# Recognition of a phage tail tube protein by a minibinder

The target is a phage tail tube protein from Peptococcus.

Target sequence: MAKNFLLQHNFGFDINKKVDATDSASDWLKLGSGVKDMEIDNNEETDEFYYYDGGGNAESAVTGQQKSFEFECDRDYNDPAQNYIFNTLAHTIGPERDVAIRVTYPDGTKLTGPGTVTDIKEPSGEANKRGECGFTLKFAGKPTITPGKAVGV

Starting binder sequence: STRRERILAAAERSFERSRAELARRPNGDEEDVQRMYANMRASFEKVRRAYAEDDDEELEKVMQIYLELAGLFLQLLRESQ

In silico complex, binder last:
């Protein structure tokens, strides 16, 4: 919990059942209830270095633009976003796991675009009332970046 | 060197790299690029302030946020055309 708490506290996350939803859509499902830990995967800089050296030449680095966000949560059975993930998406494969993703950074900058929900870890056995669960949001490609407007201190 | 010194040095290298890329790219004058640069720069200044005030908890927090905004700035800069 504590290791990524500072990042989680200052970010907003939403998903939309409609994979082509844009920022102006009215039916975003807010994520955040029960979230204990969040990690961002964004390894673009390392891949650029490899290309500049001109070694064996690999194409894998294009994915340095494919941001993903990993979540560890306590299950909240009243949260519509969690219910969609764990009651509906967890039992699907392929394109049925596609969602629109919106991430709001602390300065108000937003990333919006199609993506998918992966690595769904369902609550095990219901033995613990708080049941630990998890999932990953992965953008399918380059999201639309809407820079935040300046805010006061 | 200490961890806090390494954080500041990394932020400074990252910020200078971003400035160099901004100057190199033909879309550097676009409104969204300039706004994102301003946001990234403001975040960098928070790193410097936390360092100067010896606030290590704040330094760790603002460095994480700065690195994310710097990455988004570079991504936006590269997406032009």
């Amino acid at each position: 919990m504590a290791k990524n708490f500072l990042l989680q506290h200052n970010f907003g996350f939403d998903i939309n059942k409609k994979v082509d939803a844009t920022d102006s859509a009215s039916d975003w499902l807010k994520l955040g209830s029960g979230v204990k830990d969040m990690e961002i995967d964004n390894n673009e800089e390392t891949d650029e270095f490899y290309y500049y050296d001109g070694g064996g030449n690999a194409e894998s680095a294009v994915t340095g633009q494919q941001k993903s966000f990993e979540f560890e949560c306590d299950r909240d059975y009243n949260d519509p976003a969690q219910n969609y993930i764990f009651n509906t998406l967890a039992h699907t494969i392929g394109p049925e796991r596609d969602v629109a993703i919106r991430v709001t950074y602390p300065d108000g900058t937003k990333l919006t675009g199609p993506g998918t929900v992966t690595d769904i870890k369902e609550p095990s056995g219901e033995a613990n009332k708080r049941g630990e669960c998890g999932f990953t949001l992965k953008f399918a490609g380059k999201p639309t970046i809407t820079p935040g407007k300046a805010v006061g201190v | 060197s200490t961890r806090r010194e390494r954080i500041l040095a990394a932020a400074e290298r990252s910020f200078e790299r971003s400035r160099a890329e901004l100057a190199r790219r033909p879309n550097g004058d676009e409104e969204d690029v300039q706004r994102m640069y301003a946001n990234m720069r403001a975040s960098f200044e928070k790193v410097r302030r936390a360092y100067a005030e010896d606030d290590d908890e704040e330094l760790e927090k603002v460095m994480q946020i700065y690195l994310e905004l710097a990455g988004l700035f570079l991504q936006l800069l590269r997406e032009s055309q």

All structures here are models, and every statement about binding is a prediction drawn from a computed interface, not a measurement.

## Step 1. Positions 57, 69 and 75

With Glu57 to Asp, Leu69 to Ile and Gln75 to Arg, the binder is predicted to bind far more weakly. All three sit in its third helix. In the parent sequence, Glu57 grazes target Leu6, Leu69 rests against target Tyr105 and Asp107, and Gln75 lies on target Ile145. The variant has no reliable pose, and the loss cannot be assigned to one mutation.

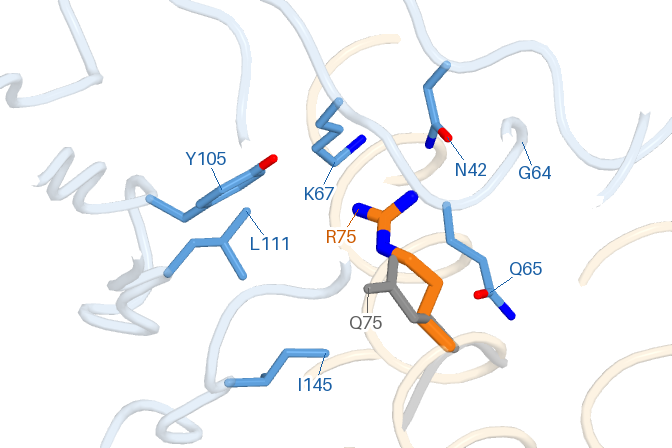
Gln75 to Arg, overlaid on the parent pose near target Lys67, Tyr105 and Ile145, with the old side chain gray, the new one orange and target residues blue. Dashes in these pictures mark polar contacts in a single prediction; the text follows the consensus of the predictions, so the two can differ.

## Step 2. Positions 68, 72 and 76

The predicted effect of Glu68 to Ile, Leu72 to Phe and Leu76 to Asn is strongly negative. Binder Glu68 normally forms a salt bridge with target Lys67 and a hydrogen bond with Tyr105, neither of which an isoleucine side chain can make. Binder Leu72 and Leu76 cover hydrophobic strand residues of the target, Tyr105 and Leu111 for the former and Ile145 for the latter. Polar pairing and nonpolar packing are thus disturbed together, and no dependable complex emerges.

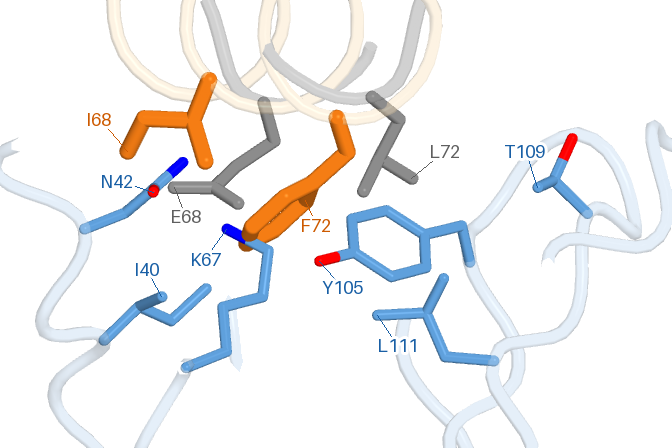
Glu68 to Ile and Leu72 to Phe, overlaid on the parent pose near target Lys67, Tyr105 and Leu111.

## Step 3. Positions 32, 69 and 78

Combining Asp32 to Glu, Leu69 to Val and Arg78 to Glu gives much weaker predicted binding. Asp32, in the binder's second helix, touches target Pro147, while Arg78 has no lasting partner. Valine at 69 is shorter than leucine and less favorable in a helix, so it may serve target Tyr105 poorly, but the variant's pose is too uncertain to tell.

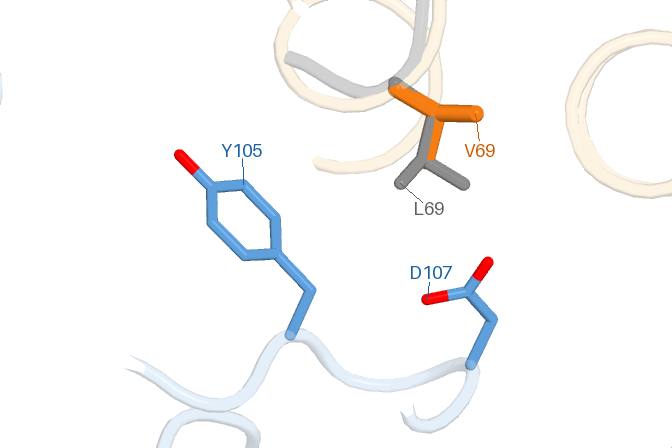
Leu69 to Val, overlaid on the parent pose beside target Tyr105 and Asp107.

## Step 4. Position 72

Leu72 to Phe alone has a large negative predicted effect. An aromatic ring replaces the leucine that meets target Tyr105 and Leu111, and the model finds no convincing placement for the binder. The side chain is still hydrophobic, so the difficulty may be one of fit within this particular sequence.

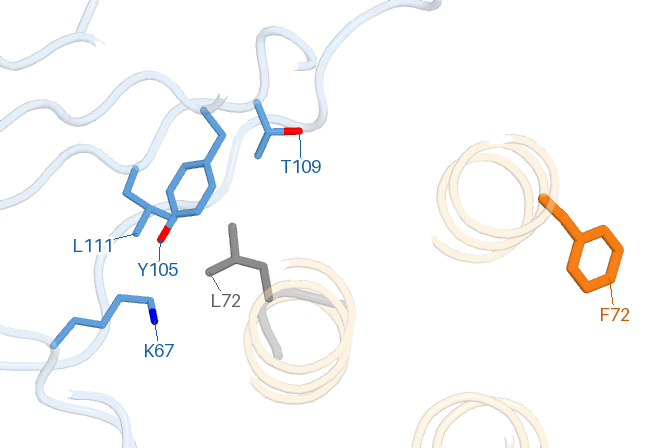
Leu72 to Phe, overlaid on the parent pose among target Lys67, Tyr105, Thr109 and Leu111.

## Step 5. Position 72

Leu72 to Ile leaves predicted binding about the same. Isoleucine keeps the contacts with target Tyr105 and Leu111 and also reaches Thr109 and Ile145. As the binder shifts, its Lys61 meets target Phe5 and its Ile65 meets target Phe11. The added contacts bring no clear advantage, and the parent sequence stays.

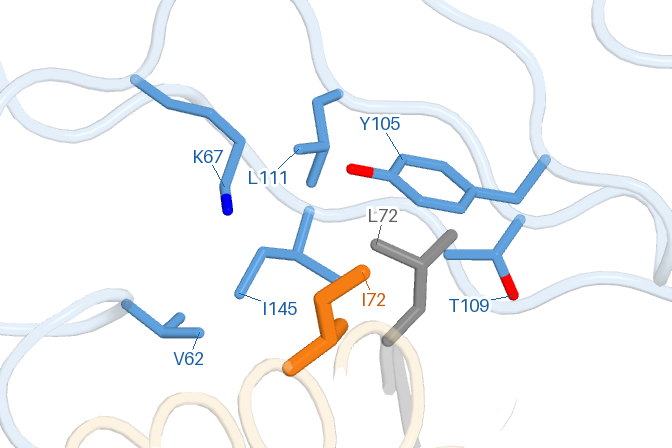
Leu72 to Ile with target Tyr105, Thr109, Leu111 and Ile145.

## Step 6. Positions 17, 68 and 69

A variant carrying Arg17 to Ser, Glu68 to Phe and Leu69 to Arg is expected to bind much more weakly. Arg17, in the binder's first helix, only brushes target Glu48. The other mutations remove the acid paired with target Lys67 and put a charge where leucine covered target Tyr105. Either could be costly, and no trustworthy pose is available to distinguish them.

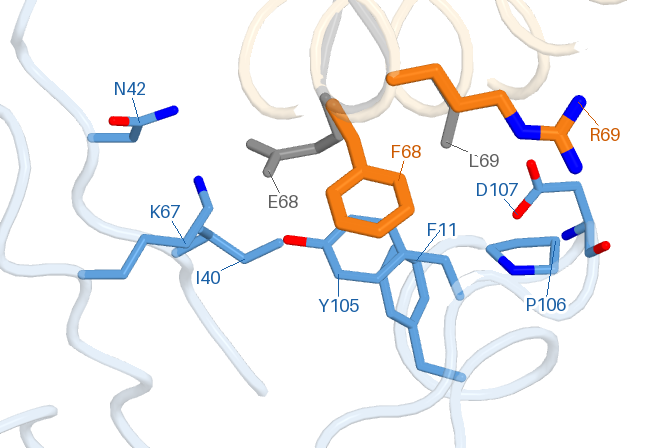
Glu68 to Phe and Leu69 to Arg, overlaid on the parent pose near target Lys67, Tyr105 and Asp107.

## Step 7. Position 68

On its own, Glu68 to Phe is predicted to weaken binding sharply, and the complex no longer models reliably. A ring might replace the glutamate's packing against target Ile40 and Tyr105, but it cannot supply the salt bridge to Lys67 or the hydrogen bond to Tyr105. The result suggests that this site needs polar complementarity more than bulk.

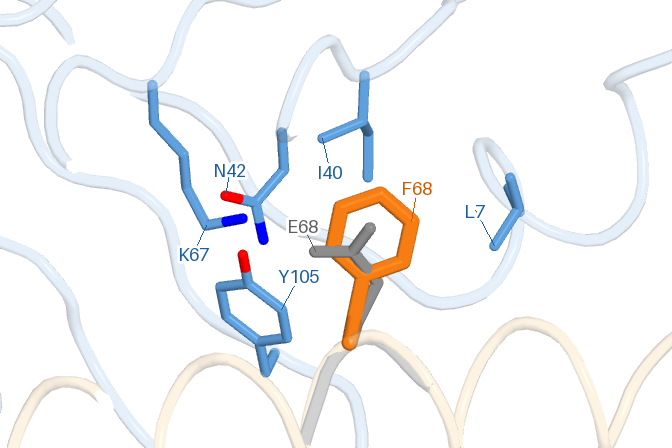
Glu68 to Phe, overlaid on the parent pose near target Ile40, Asn42, Lys67 and Tyr105.

## Step 8. Position 75

For Gln75 to Glu, the predicted effect is negative. The new acid still lies on target Ile145, adds a hydrogen bond to target Gln65 and touches Lys142. The pose moves, bringing binder Gln64 to target Asn4 and Leu6. These gains do not explain the decline, though placing a carboxylate against nonpolar Ile145 may carry a desolvation cost.

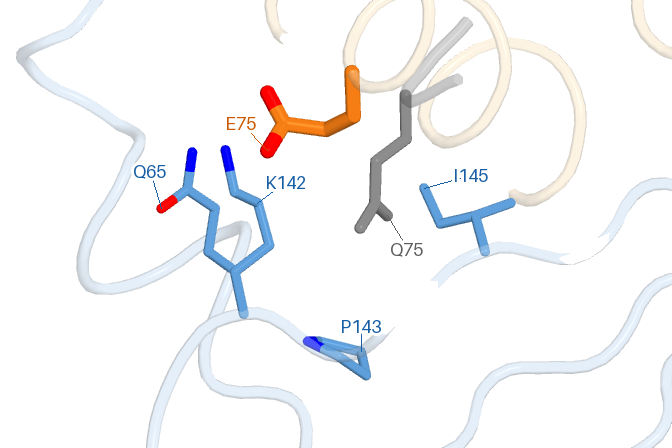
Gln75 to Glu with target Gln65, Lys142 and Ile145.

## Step 9. Position 35

With Arg35 to Gln, the binder is predicted to bind more tightly. This second-helix residue faces a loop near the target's C terminus. Arginine simply rests on target Pro147, whereas glutamine keeps that contact and hydrogen bonds to the backbone of Gly148. The shorter, neutral amide appears better matched to the exposed backbone. The pose also adjusts so that binder Lys61 touches target His9. This variant becomes the parent sequence.

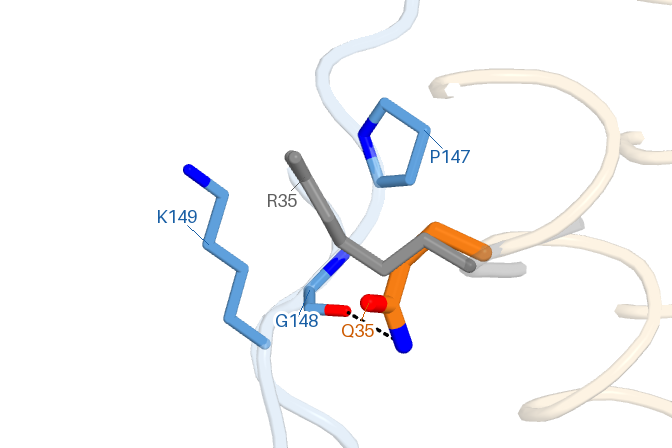
Arg35 to Gln beside target Pro147, Gly148 and Lys149.

## Step 10. Positions 61, 72 and 75

Together, Lys61 to Val, Leu72 to Phe and Gln75 to Thr have a strongly negative predicted effect. They alter the third helix where it meets target His9, the Tyr105 and Leu111 patch, and Ile145, respectively. The variant does not settle into a credible pose, so the part each plays is unresolved.

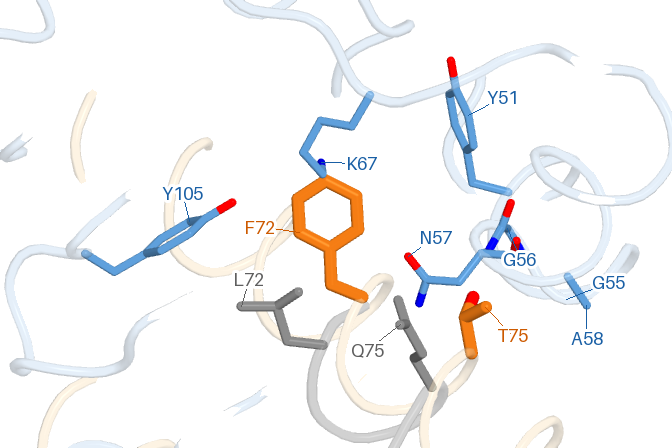
Leu72 to Phe and Gln75 to Thr, overlaid on the parent pose with target Asn57, Lys67 and Tyr105.

## Step 11. Positions 67, 68 and 72

The mutations Leu67 to Phe, Glu68 to Ala and Leu72 to Tyr are predicted to make the binder bind more weakly. Binder Tyr72 hydrogen bonds to target Tyr105 and extends its packing to Lys67 and Ile145. Binder Ala68, however, gives up the salt bridge to target Lys67 and the hydrogen bonds to Asn42 and Tyr105. Binder Phe67 only skims target Tyr50, where leucine had rested on Tyr52, and in the shifted pose binder Glu79 leaves target Lys142. The lost polar contacts plausibly outweigh the new packing.

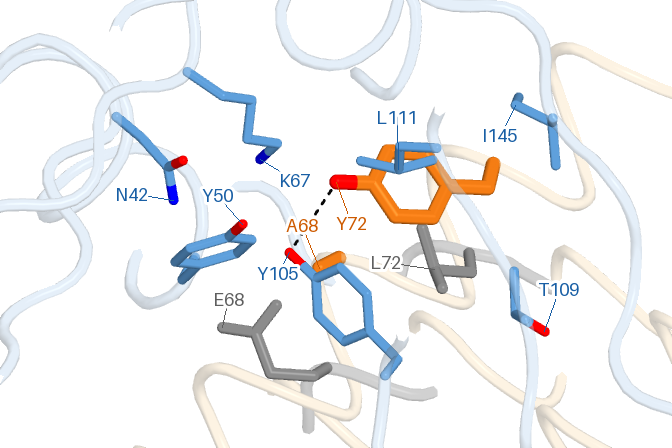
Leu72 to Tyr and Glu68 to Ala with target Asn42, Lys67, Tyr105 and Ile145.

## Step 12. Positions 13, 57 and 78

Weaker binding is predicted for Arg13 to Tyr, Glu57 to Ala and Arg78 to Met. None of the original residues holds a steady contact in the parent sequence, and of the replacements only Tyr13 finds one, with target Tyr50. The binder shifts and its Glu79 no longer packs against target Lys142, so the cost may be indirect.

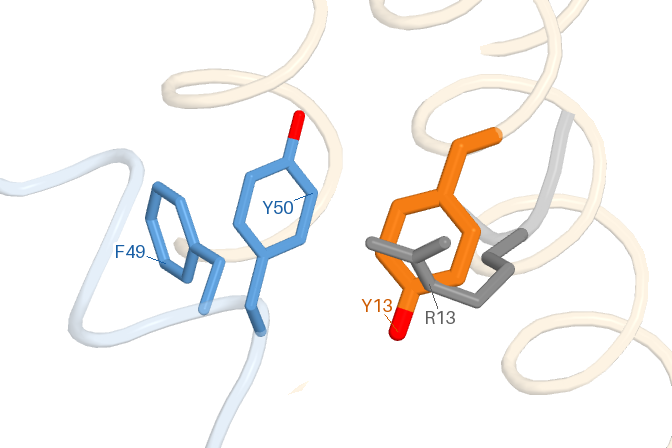
Arg13 to Tyr beside target Phe49 and Tyr50.

## Step 13. Positions 65, 71 and 74

The predicted effect of Ile65 to Val, Gly71 to Glu and Leu74 to Phe is negative. Binder Glu71 gains a salt bridge with target Lys67, and the altered pose lets binder Asn39 bond to the backbone of target Ala150. The smaller Val65 keeps target Pro106 but loses His9, while Phe74 finds no partner. Reduced packing at 65 is a possible cause, although it is not tested separately.

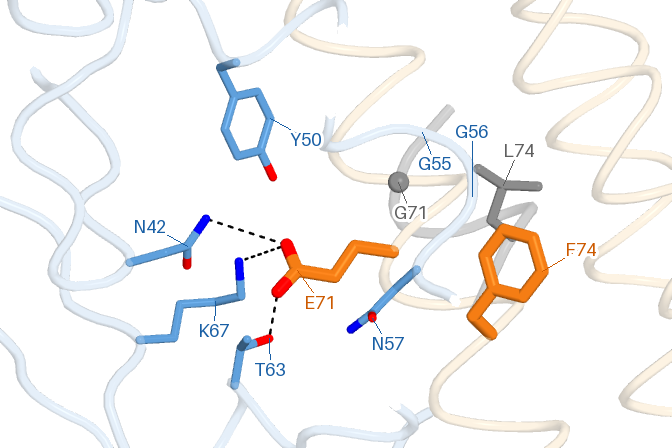
Gly71 to Glu and Leu74 to Phe with target Asn42, Tyr50, Thr63 and Lys67.

## Step 14. Positions 13, 36 and 79

With Arg13 to Leu, Met36 to Leu and Glu79 to Ala, predicted binding falls steeply, and no secure pose remains. In the parent sequence, Arg13 is free of the target, Met36 lies against target Thr109 and Pro147, and Glu79 forms a salt bridge with target Lys142. Alanine cannot keep that charge pair, and branched leucine may fit less well than flexible methionine.

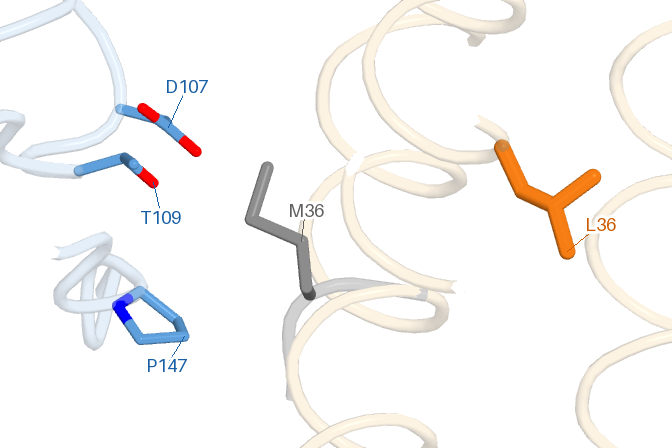
Met36 to Leu, overlaid on the parent pose near target Asp107, Thr109 and Pro147.

## Step 15. Positions 54, 61 and 72

The combination of Asp54 to Gly, Lys61 to Val and Leu72 to Phe is predicted to bind more tightly. Binder Val61 adds target Phe5 and Leu6 to the His9 contact, and Phe72 spreads across target Lys67, Tyr105, Thr109, Leu111 and Ile145. In the new pose, binder Glu57 rests on target Phe5 and Glu58 hydrogen bonds to target His9, although Glu68 leaves target Ile40.

Phe72 fared badly alone in step 4, and alongside Val61 and Thr75 in step 10. Here Gln75 is retained and Gly54, in a binder loop with no steady target contact, may give the third helix freedom to seat both hydrophobic residues. The credit belongs to the set, and all three mutations enter the parent sequence.

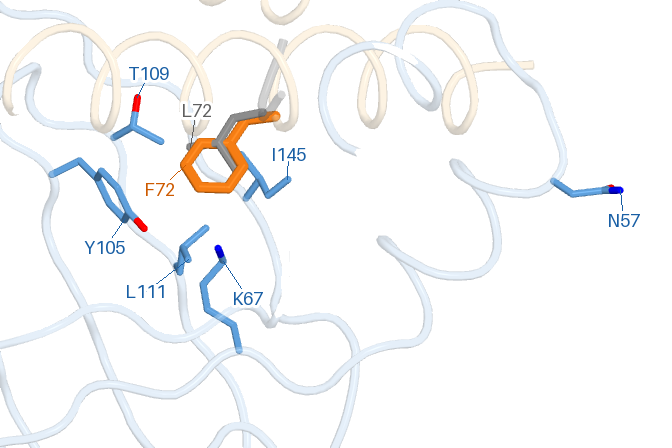
Leu72 to Phe among target Lys67, Tyr105, Thr109, Leu111 and Ile145.

## Step 16. Position 39

Asn39 to Glu has a large negative predicted effect. The binder's asparagine hydrogen bonds to target Asp107 and to the backbone of Gly148. Glutamate is longer, lacks the amide's hydrogen bond donor and would bring a negative charge toward Asp107. Repulsion is a likely explanation, though the variant has no reliable pose to confirm it.

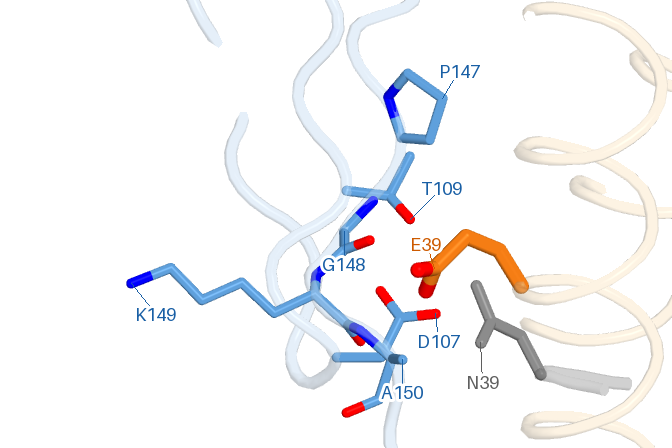
Asn39 to Glu near target Asp107, Pro147 and Gly148.

## Step 17. Position 79

After Glu79 to Met, the binder is predicted to bind far more weakly. The salt bridge to target Lys142 disappears, and methionine finds no stable substitute. The pose shifts, and farther along the same helix binder Glu57, Glu58 and Gln64 lose target Phe5, His9 and Leu6, respectively. This charge pair seems to help hold the whole helix in place.

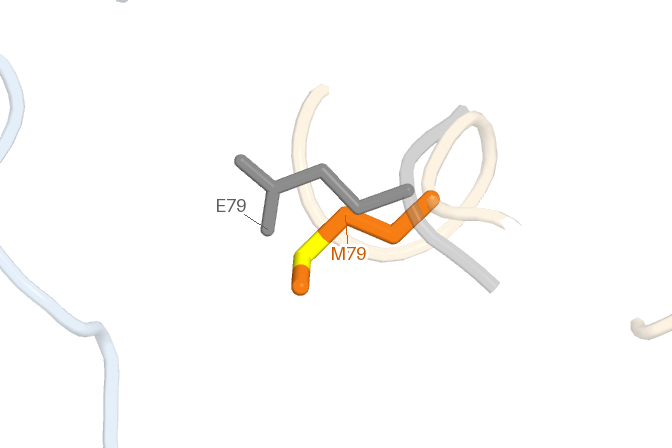
Glu79 to Met, with the parent binder overlaid on the new pose and no target residue near enough to be drawn.

## Step 18. Positions 35, 72 and 79

For Gln35 to Glu, Phe72 to Trp and Glu79 to Arg, the predicted effect is strongly negative, with no well-defined complex. Glutamate removes the amide facing the backbone of target Gly148, tryptophan may crowd the patch around target Tyr105, and arginine sets a positive charge opposite target Lys142. Given step 17, losing Glu79 could be enough by itself.

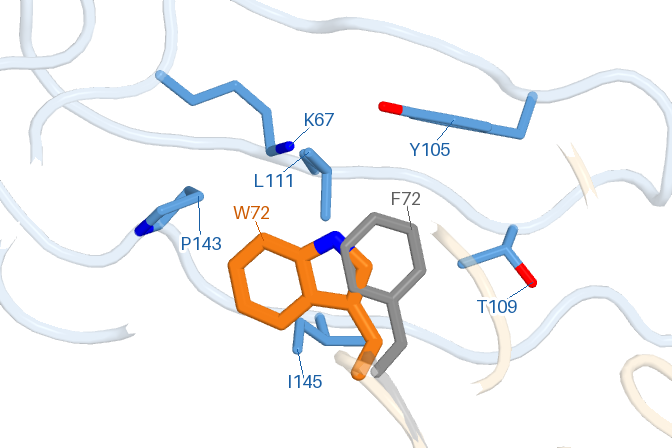
Phe72 to Trp, overlaid on the parent pose among target Tyr105, Leu111, Pro143 and Ile145.

## Step 19. Positions 13, 68 and 75

Arg13 to Met, Glu68 to Asp and Gln75 to Lys leave predicted binding essentially unchanged. Binder Asp68 preserves the salt bridge to target Lys67 and the hydrogen bond to Tyr105, though not the bond to Asn42. Binder Lys75 lies on target Ile145 and Val62, Met13 stays clear, and a shift takes binder Gln64 off target Leu6. Keeping an acid at 68 probably helps make this set tolerable. The parent sequence is retained.

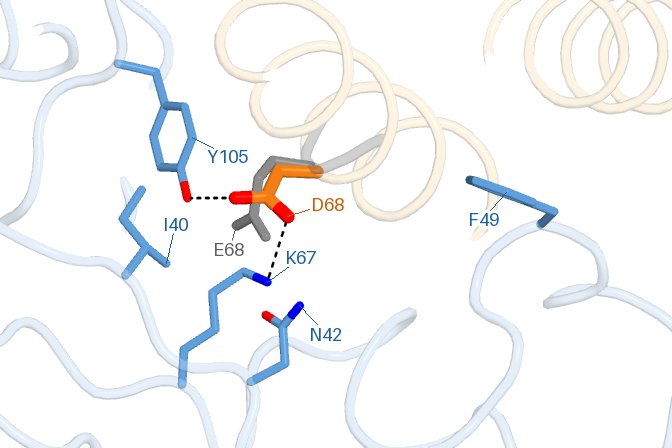
Glu68 to Asp with target Ile40, Asn42, Lys67 and Tyr105.

## What the target asks of a binder

The best design is that of step 15, carrying Arg35 to Gln, Asp54 to Gly, Lys61 to Val and Leu72 to Phe. It has a confidently modeled interface and is predicted to bind far more tightly than the starting binder.

Final binder sequence: STRRERILAAAERSFERSRAELARRPNGDEEDVQQMYANMRASFEKVRRAYAEGDDEELEVVMQIYLELAGFFLQLLRESQ

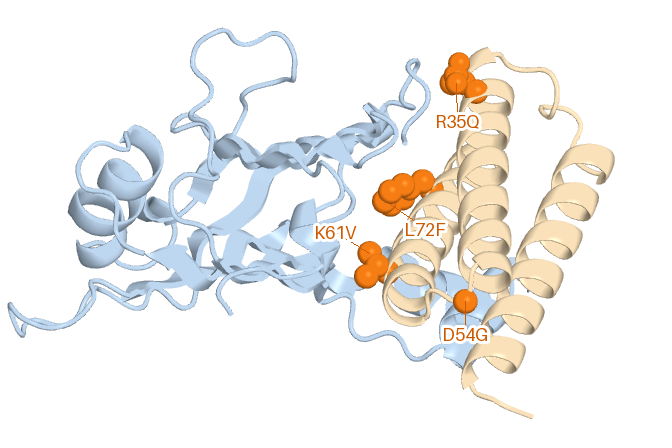
The final complex, with the target pale blue, the binder pale orange and side chains that differ from the start as orange spheres.

The predictions favor a third helix that combines hydrophobic packing with well-placed acids. Binder Leu69, Phe72 and Leu76 cover the target surface formed by Tyr105, Leu111 and Ile145, while Val61 and Ile65 meet the region around target Leu6 and His9. Position 72 accepts leucine or isoleucine in the starting background, and phenylalanine is favored only in the design that also has Gly54 and Val61. Position 68 calls for an acid to engage target Lys67 and Tyr105, and position 79 for glutamate opposite target Lys142.

On the second helix, the predictions favor neutral amides: Gln35 for the backbone of target Gly148, and Asn39 for that backbone and Asp107. Binder Asp32 and Met36 lie on neighboring Pro147.

The changes to avoid, by these predictions, are nonpolar replacements at 68 or 79 and glutamate at 39 or 75. Leu69 is best left alone, though it was only ever changed alongside other residues. Extra contacts are no guarantee of tighter predicted binding, particularly when the shift that creates them pulls an existing polar pair apart.